Researcher: The binder covers a mostly helical surface of an EF-hand protein from Hexamita inflata, where aromatic and aliphatic side chains lie among charged ones.

The target sequence is: MDRFRRIDQGGKNYIDANDLQVAFSTPASKYPIVGARMLLRLFADGSQMNFEQFVNMSKFIQQVLIAFKRHSPQGMQIAQFRAAIQELGIFIEEQTSISMYQLALDMNNNHFGLLEFQFVVVFLRLGEQLFNSWTGDGDGLLHIGYERMLCLLMWFM

The starting minibinder, 88 residues long, is: SAKELKKKLREKIKRMRKVVKYMSPKQRKIFNRMLDRMEKFLDRVDDDDDPEEIFDFMENQLEDAASELGFSDRIRDKFVDFVKNQFF

In silico complex, binder last:
Amino acid sequence: MDRFRRIDQGGKNYIDANDLQVAFSTPASKYPIVGARMLLRLFADGSQMNFEQFVNMSKFIQQVLIAFKRHSPQGMQIAQFRAAIQELGIFIEEQTSISMYQLALDMNNNHFGLLEFQFVVVFLRLGEQLFNSWTGDGDGLLHIGYERMLCLLMWFM
Amino acid sequence: SAKELKKKLREKIKRMRKVVKYMSPKQRKIFNRMLDRMEKFLDRVDDDDDPEEIFDFMENQLEDAASELGFSDRIRDKFVDFVKNQFF
């Protein structure tokens, strides 16, 4: 509750994208607003996150942090990135992993730290959710179309 | 500004052309045609034009490409809405 109240800058009893961007940004690195919007699409019903949805998002972010720390004690290159997303249950081809890693580098002045890793994991999770929802294939299988959809969605990041 | 958006989109077009190798030959043809139209449009846009013209053109190209790919109206609308909410 205290963290929810601190992130809710206006005391609105909900968290919006600007609140999330501020919460995840550091003095050295501004979290992309697109990334904050993707989190709302994953965990909120619209553009506003209530307390229960915030708790669910926080559990996910903790898993992301654990995976990042486990695989990046000396920094995260492509091999560590691939191992970390596999721990989170994300299985994509090597070239797709390279494309996602490069996307994050391009967005953040060739820096790949926790925030960049979080951004890419959020993107991949949202892509999986959208693919399953849009195709009507809810069995969790990642088919030939999923990675092609990811390539298309990268255009708009 | 329109100048900055054009630069960003040209870089994205170049990146997309590299990733289309993961698509089927039919999908690759459709996306490359879409990208060609986008590049030609950007060549015509002045640096001080309204960026909304660029966004509107891009949306129309996405709708056309999705329709050519055989997306149902439901899937096409969801895809276009997602792109608008993430990019704009």
């Amino acid at each position: 509750m205290d963290r929810f109240r601190r992130i809710d800058q206006g005391g609105k009893n909900y968290i919006d994208a600007n609140d999330l961007q501020v919460a995840f940004s550091t003095p050295a690195s501004k979290y992309p607003i697109v990334g904050a919007r993707m989190l709302l699409r994953l965990f909120a019903d619209g553009s506003q996150m209530n307390f229960e949805q915030f708790v669910n998002m926080s559990k996910f972010i903790q898993q992301v942090l654990i995976a990042f720390k486990r695989h990046s004690p000396q920094g995260m290159q492509i091999a560590q990135f691939r191992a970390a997303i596999q721990e989170l249950g994300i299985f994509i081809e090597e070239q797709t992993s390279i494309s996602m890693y490069q996307l994050a580098l391009d967005m953040n002045n060739n820096h790949f730290g926790l925030l960049e890793f979080q951004f890419v994991v959020v993107f991949l999770r949202l892509g999986e959710q959208l693919f399953n929802s849009w195709t009507g294939d809810g069995d969790g299988l990642l088919h030939i179309g999923y990675e092609r959809m990811l390539c298309l969605l990268m255009w708009f990041m | 500004s329109a100048k900055e958006l054009k630069k960003k989109l040209r870089e994205k077009i170049k990146r997309m052309r590299k990733v289309v190798k993961y698509m089927s030959p039919k999908q690759r043809k459709i996306f490359n045609r879409m990208l060609d139209r986008m590049e030609k449009f950007l060549d015509r846009v002045d640096d001080d034009d309204d960026p909304e013209e660029i966004f509107d053109f891009m949306e129309n190209q996405l709708e056309d490409a999705a329709s050519e790919l055989g997306f149902s109206d439901r899937i096409r609308d969801k895809f276009v809405d997602f792109v608008k909410n993430q990019f704009f």

What does I75F do in the binder's fourth helix?

Modeller: It is predicted to bind worse. All structures and outcomes here are computed, with binding judged from a model of the interface rather than measured. Neither version docks convincingly, so contacts cannot explain the result, and the start remains the incumbent.

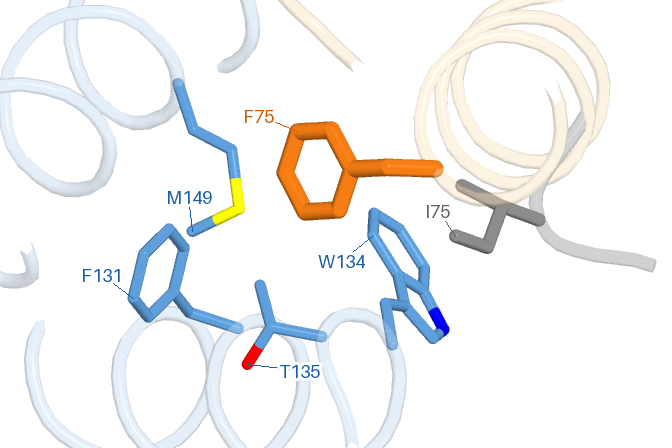
Binder I75F near target W134 and M149, with the old side chain gray, the new one orange and target residues blue. In every panel, a dashed line is a polar contact in that particular model; the text counts only contacts that most of the models share.

Researcher: And S24P, in a binder loop?

Modeller: Predicted binding is essentially unchanged. Proline restricts the backbone, but placement on the target stays uncertain, so the incumbent stands.

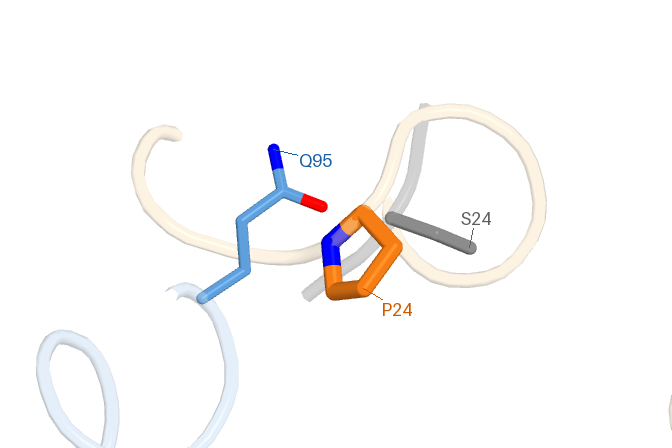
Binder S24P near target Q95, with the old binder overlaid on the new pose.

Researcher: What about K12R+D48E+M58Q+F88L?

Modeller: The modelled interface improves, and this candidate becomes the incumbent. A credible pose appears: R12, in the binder's first helix, lies against target W155, and Q58, in the third, grazes target W155 and F156. Of the binder's loop residues, L88 meets target F156, while E48 makes no lasting contact. Arginine's flat, charged tip suits a tryptophan ring, but no single substitution can take the credit.

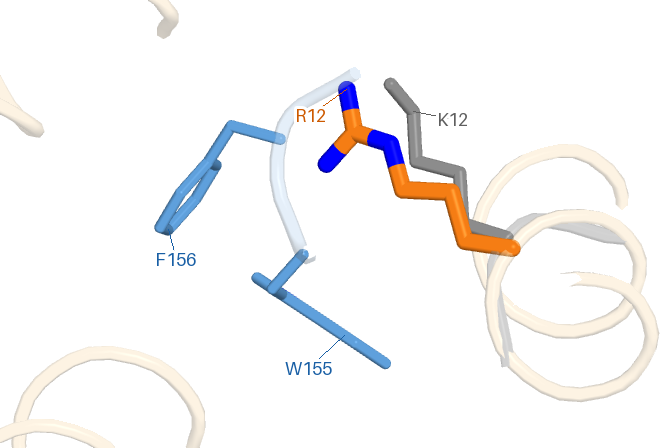
Binder K12R beside target W155 and F156, with the old binder overlaid on the new pose.

Researcher: How does R12K+R74Y+L88R fare?

Modeller: Predicted affinity is far lower, so it is dropped. With no reliable pose left, the binder loses R12 against target W155, L88 against target F156, and a hydrogen bond from R74, in its fourth helix, to the backbone of target W134. Any of these losses could matter.

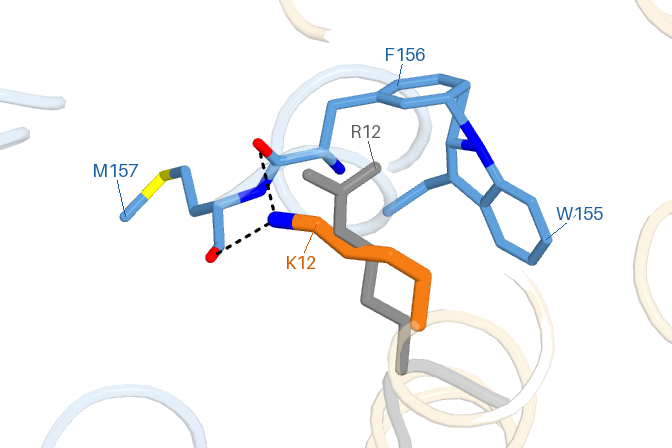
Binder R12K near target W155, F156 and M157.

Researcher: And L9I+R12K+F79K+F87Y?

Modeller: This is predicted to bind much worse and is discarded. The pose again becomes uncertain. In the incumbent, first-helix L9 only brushes target W155, whereas in the fourth helix F87 meets target V34 and F156, and F79 nestles among target W134, M149, L152 and L153. Burying lysine there is probably costly, although R12K is also a suspect.

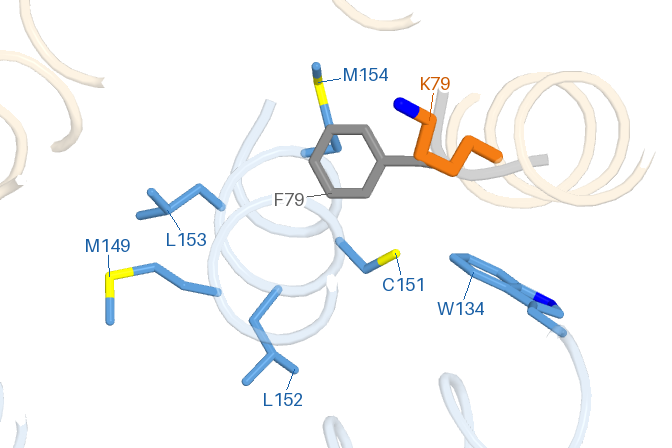
Binder F79K among target W134, M149, L152 and L153.

Researcher: What happens with L69N+K78Q+F82L?

Modeller: Predicted affinity holds about level, and the incumbent stays. In the binder's third helix, N69 still touches target R148 but loses leucine's backbone hydrogen bond to it and the contact with target L152. In the fourth, Q78 only skims target W134, where lysine rested, and L82 keeps target L130 while trading W134 and L153 for R41. Binder R74 also loses its hydrogen bond. The contacts don't explain why this costs so little.

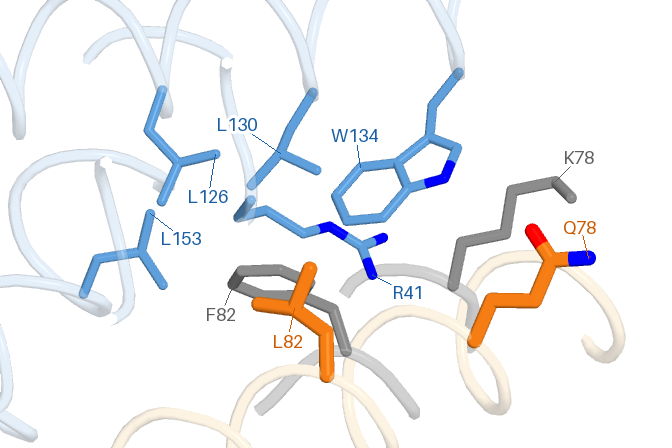
Binder F82L and K78Q near target R41, L130, W134 and L153.

Researcher: What of R12Y+L62S+F82L?

Modeller: The modelled interface deteriorates sharply, and the candidate is set aside. No dependable pose remains. Since F82L was tolerated in other company, suspicion falls more on replacing binder R12 beside target W155, or on putting small, polar serine where third-helix L62 covered target F156.

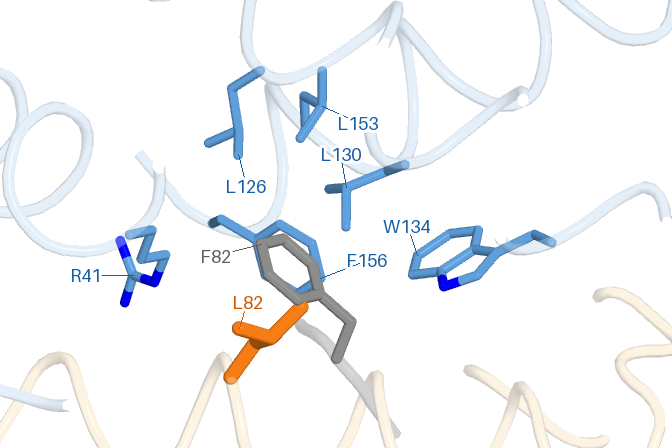
Binder F82L near target L130, W134 and L153.

Researcher: And F79M alone?

Modeller: Predicted binding is stronger, making this the incumbent. Methionine touches the same target residues, W134, M149, L152 and L153, while binder F71 loses contact with target L152. The contacts show no obvious gain, though a flexible nonpolar chain may fit this pocket better than a rigid ring.

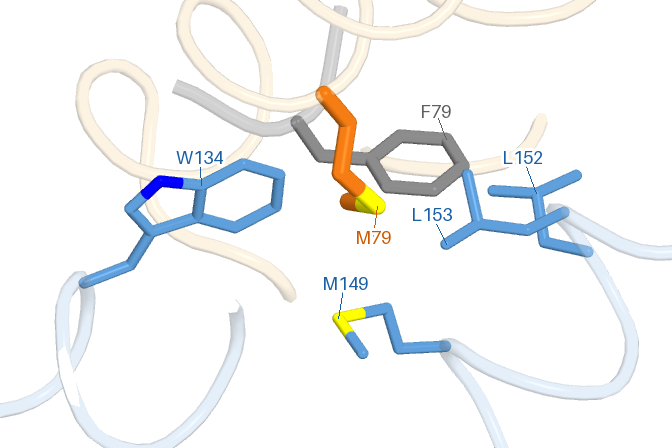
Binder F79M among target W134, M149, L152 and L153.

Researcher: What does Q27D do in the binder's second helix?

Modeller: Predicted affinity is higher, and the substitution is carried forward. Glutamine only grazed target E147, R148 and C151; aspartate settles against R148 and forms a salt bridge, a likely source of the gain. The binder's first helix also rearranges its contacts: R12 gains target L103 and a salt bridge to D106, while R15 leaves target M107 and V19 leaves target L103 and M154.

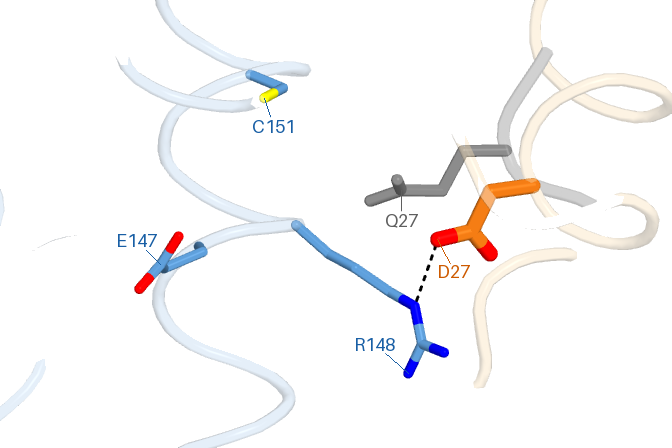
Binder Q27D beside target E147, R148 and C151.

Researcher: How about F82V?

Modeller: Predicted binding is much weaker, so phenylalanine stays. Its ring now spans target R41, L126, L130, W134, L153 and M157, but valine reaches only L130 and W134. Shorter than the leucine tolerated earlier, it probably leaves the pocket underfilled. Binder R12 loses contacts too, and new ones from binder F87 do not compensate.

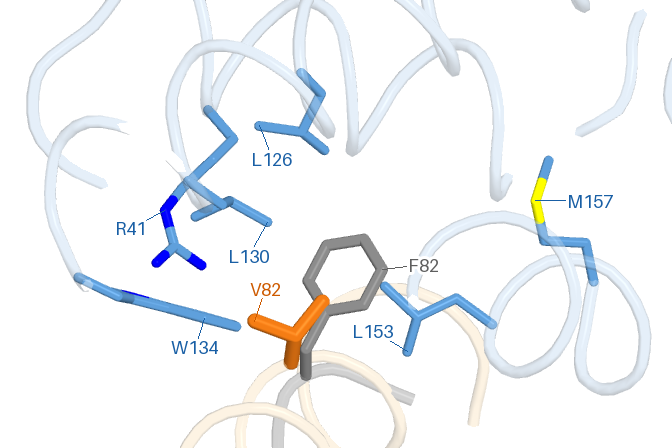
Binder F82V among target R41, L126, L130, W134, L153 and M157.

Researcher: And L9Y+L35R+F82Y?

Modeller: It is predicted to bind far worse and is not kept. Binder Y9 loses leucine's light touch on target W155, second-helix R35 still meets that tryptophan, and Y82 retains the ring's neighbours except target M157. Binder R12 shifts from target L103 and D106 toward F156 and M157. A charge at 35 or a hydroxyl at 82 may suit these greasy surroundings poorly, but their effects cannot be separated.

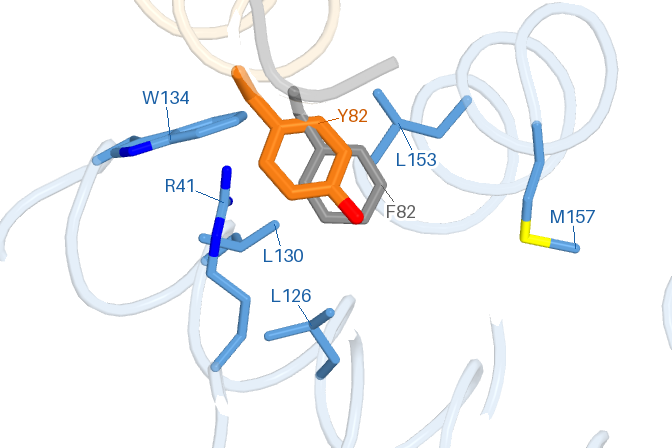
Binder F82Y among target R41, L126, L130, W134, L153 and M157.

Researcher: What about F71L, in the loop before the binder's fourth helix?

Modeller: The modelled interface deteriorates, so F71 is retained. Leucine keeps target G145 and M149 but no longer reaches R148, suggesting that the ring's broad face against the arginine is useful. The first helix gains some contacts, though binder R12 loses its salt bridge to target D106.

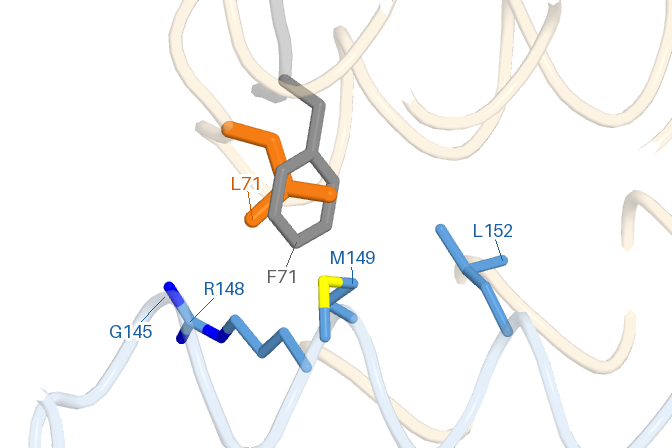
Binder F71L near target G145, R148 and M149.

Researcher: How does Q58N+F82Q+Q86L compare?

Modeller: Predicted affinity falls steeply, leaving the incumbent in place. Binder N58 still meets target F156. Fourth-helix L86 keeps a backbone hydrogen bond to target R37 and touches M38 instead of V34. Binder Q82 hydrogen-bonds to target R41 but gives up L126, L153 and M157. That polar bond plausibly cannot repay the lost packing, though the other substitutions may contribute.

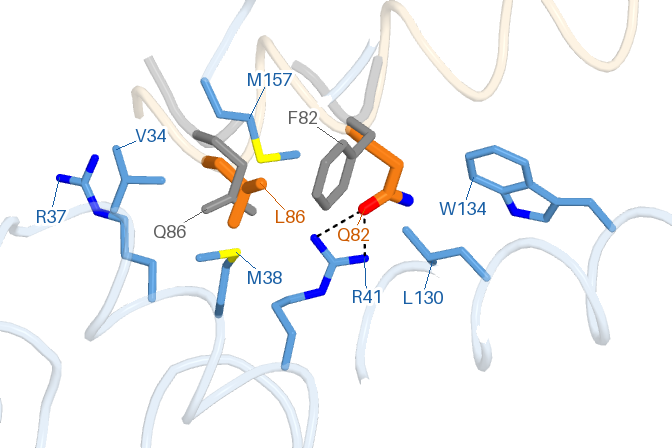
Binder F82Q and Q86L near target R37, M38, R41, L130 and W134.

Researcher: And F31R+V83A+Q86D?

Modeller: This candidate is predicted to bind better and takes over as incumbent. In the binder's second helix, R31 hydrogen-bonds to the backbone of target C151 and L152, where phenylalanine simply packed. In the fourth, the smaller A83 keeps contact with target F156, and D86 exchanges contacts with target V34, R37 and M157 for a salt bridge to R41. The new polar pairings may help, but none is isolated. Binder R12 loses its bridge to target D106, so that pairing seems dispensable.

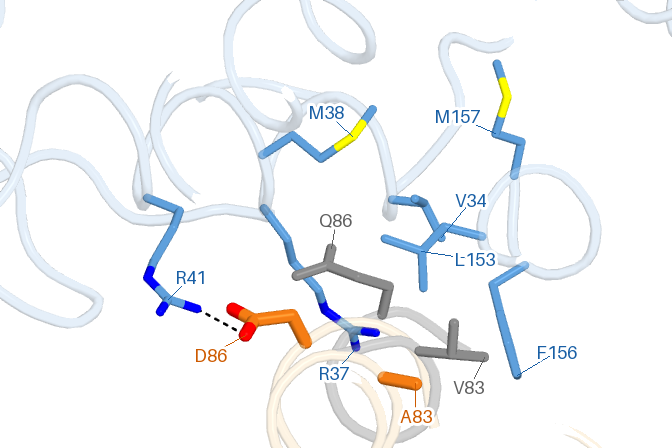
Binder Q86D and V83A near target R37, R41 and F156.

Researcher: What comes of K21E+S24P+R31M+E53I?

Modeller: Predicted binding weakens greatly, and the incumbent holds. Binder positions 21 and 53, in the first and third helices, stay clear of the target, while P24 sits against target Q95, which serine only brushed. Binder M31 touches target L152 but cannot make arginine's hydrogen bonds, and binder D27 loses target C151. Losing those bonds is a plausible cause, though the distant substitutions could affect the binder's fold or charge.

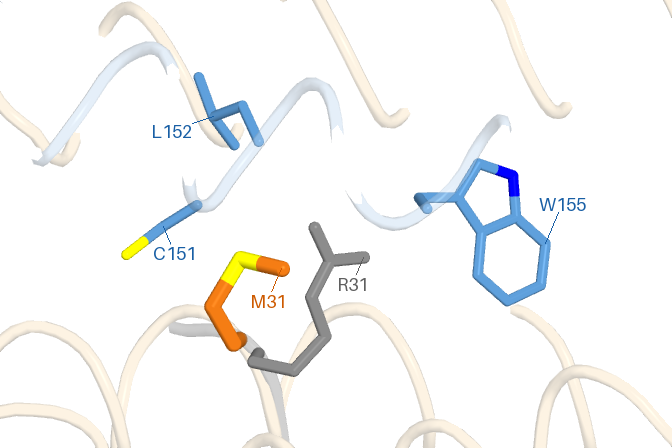
Binder R31M beside target C151, L152 and W155.

Researcher: Which design is best overall, and what does this target want?

Modeller: The best carries K12R+Q27D+F31R+D48E+M58Q+F79M+V83A+Q86D+F88L. It has a confidently modelled interface and is predicted to bind far better than the start.

Its sequence is: SAKELKKKLRERIKRMRKVVKYMSPKDRKIRNRMLDRMEKFLDRVDDEDDPEEIFDFQENQLEDAASELGFSDRIRDKMVDFAKNDFL

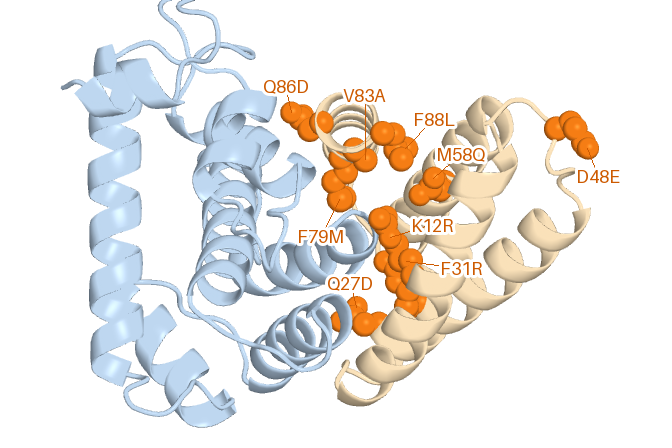
The final complex, with the target pale blue, the binder pale orange and side chains that differ from the start as orange spheres.

The predictions favor nonpolar cover for the target's exposed rings. Binder L9, I13, M16, L35 and M38 surround target W155, joined by R12 and a hydrogen bond from Q58, while binder L62, A83, F87 and L88 cover target F156. Near target W134, the preference is for flexible methionine at binder 79 and a large hydrophobe such as phenylalanine at 82. Phenylalanine at binder 71 suits target R148.

Around this core, the predictions favor matched polar groups: binder D27 with target R148, binder D86 with target R41, and binder R31 and R74 bonding to the target's backbone. Of these, only Q27D is supported by a single substitution.

They argue against valine at binder 82 and leucine at 71. Less certainly, because these came in combinations, they discourage replacing binder R12 or R31 and placing polar or charged side chains at 35, 62, 79 or 82.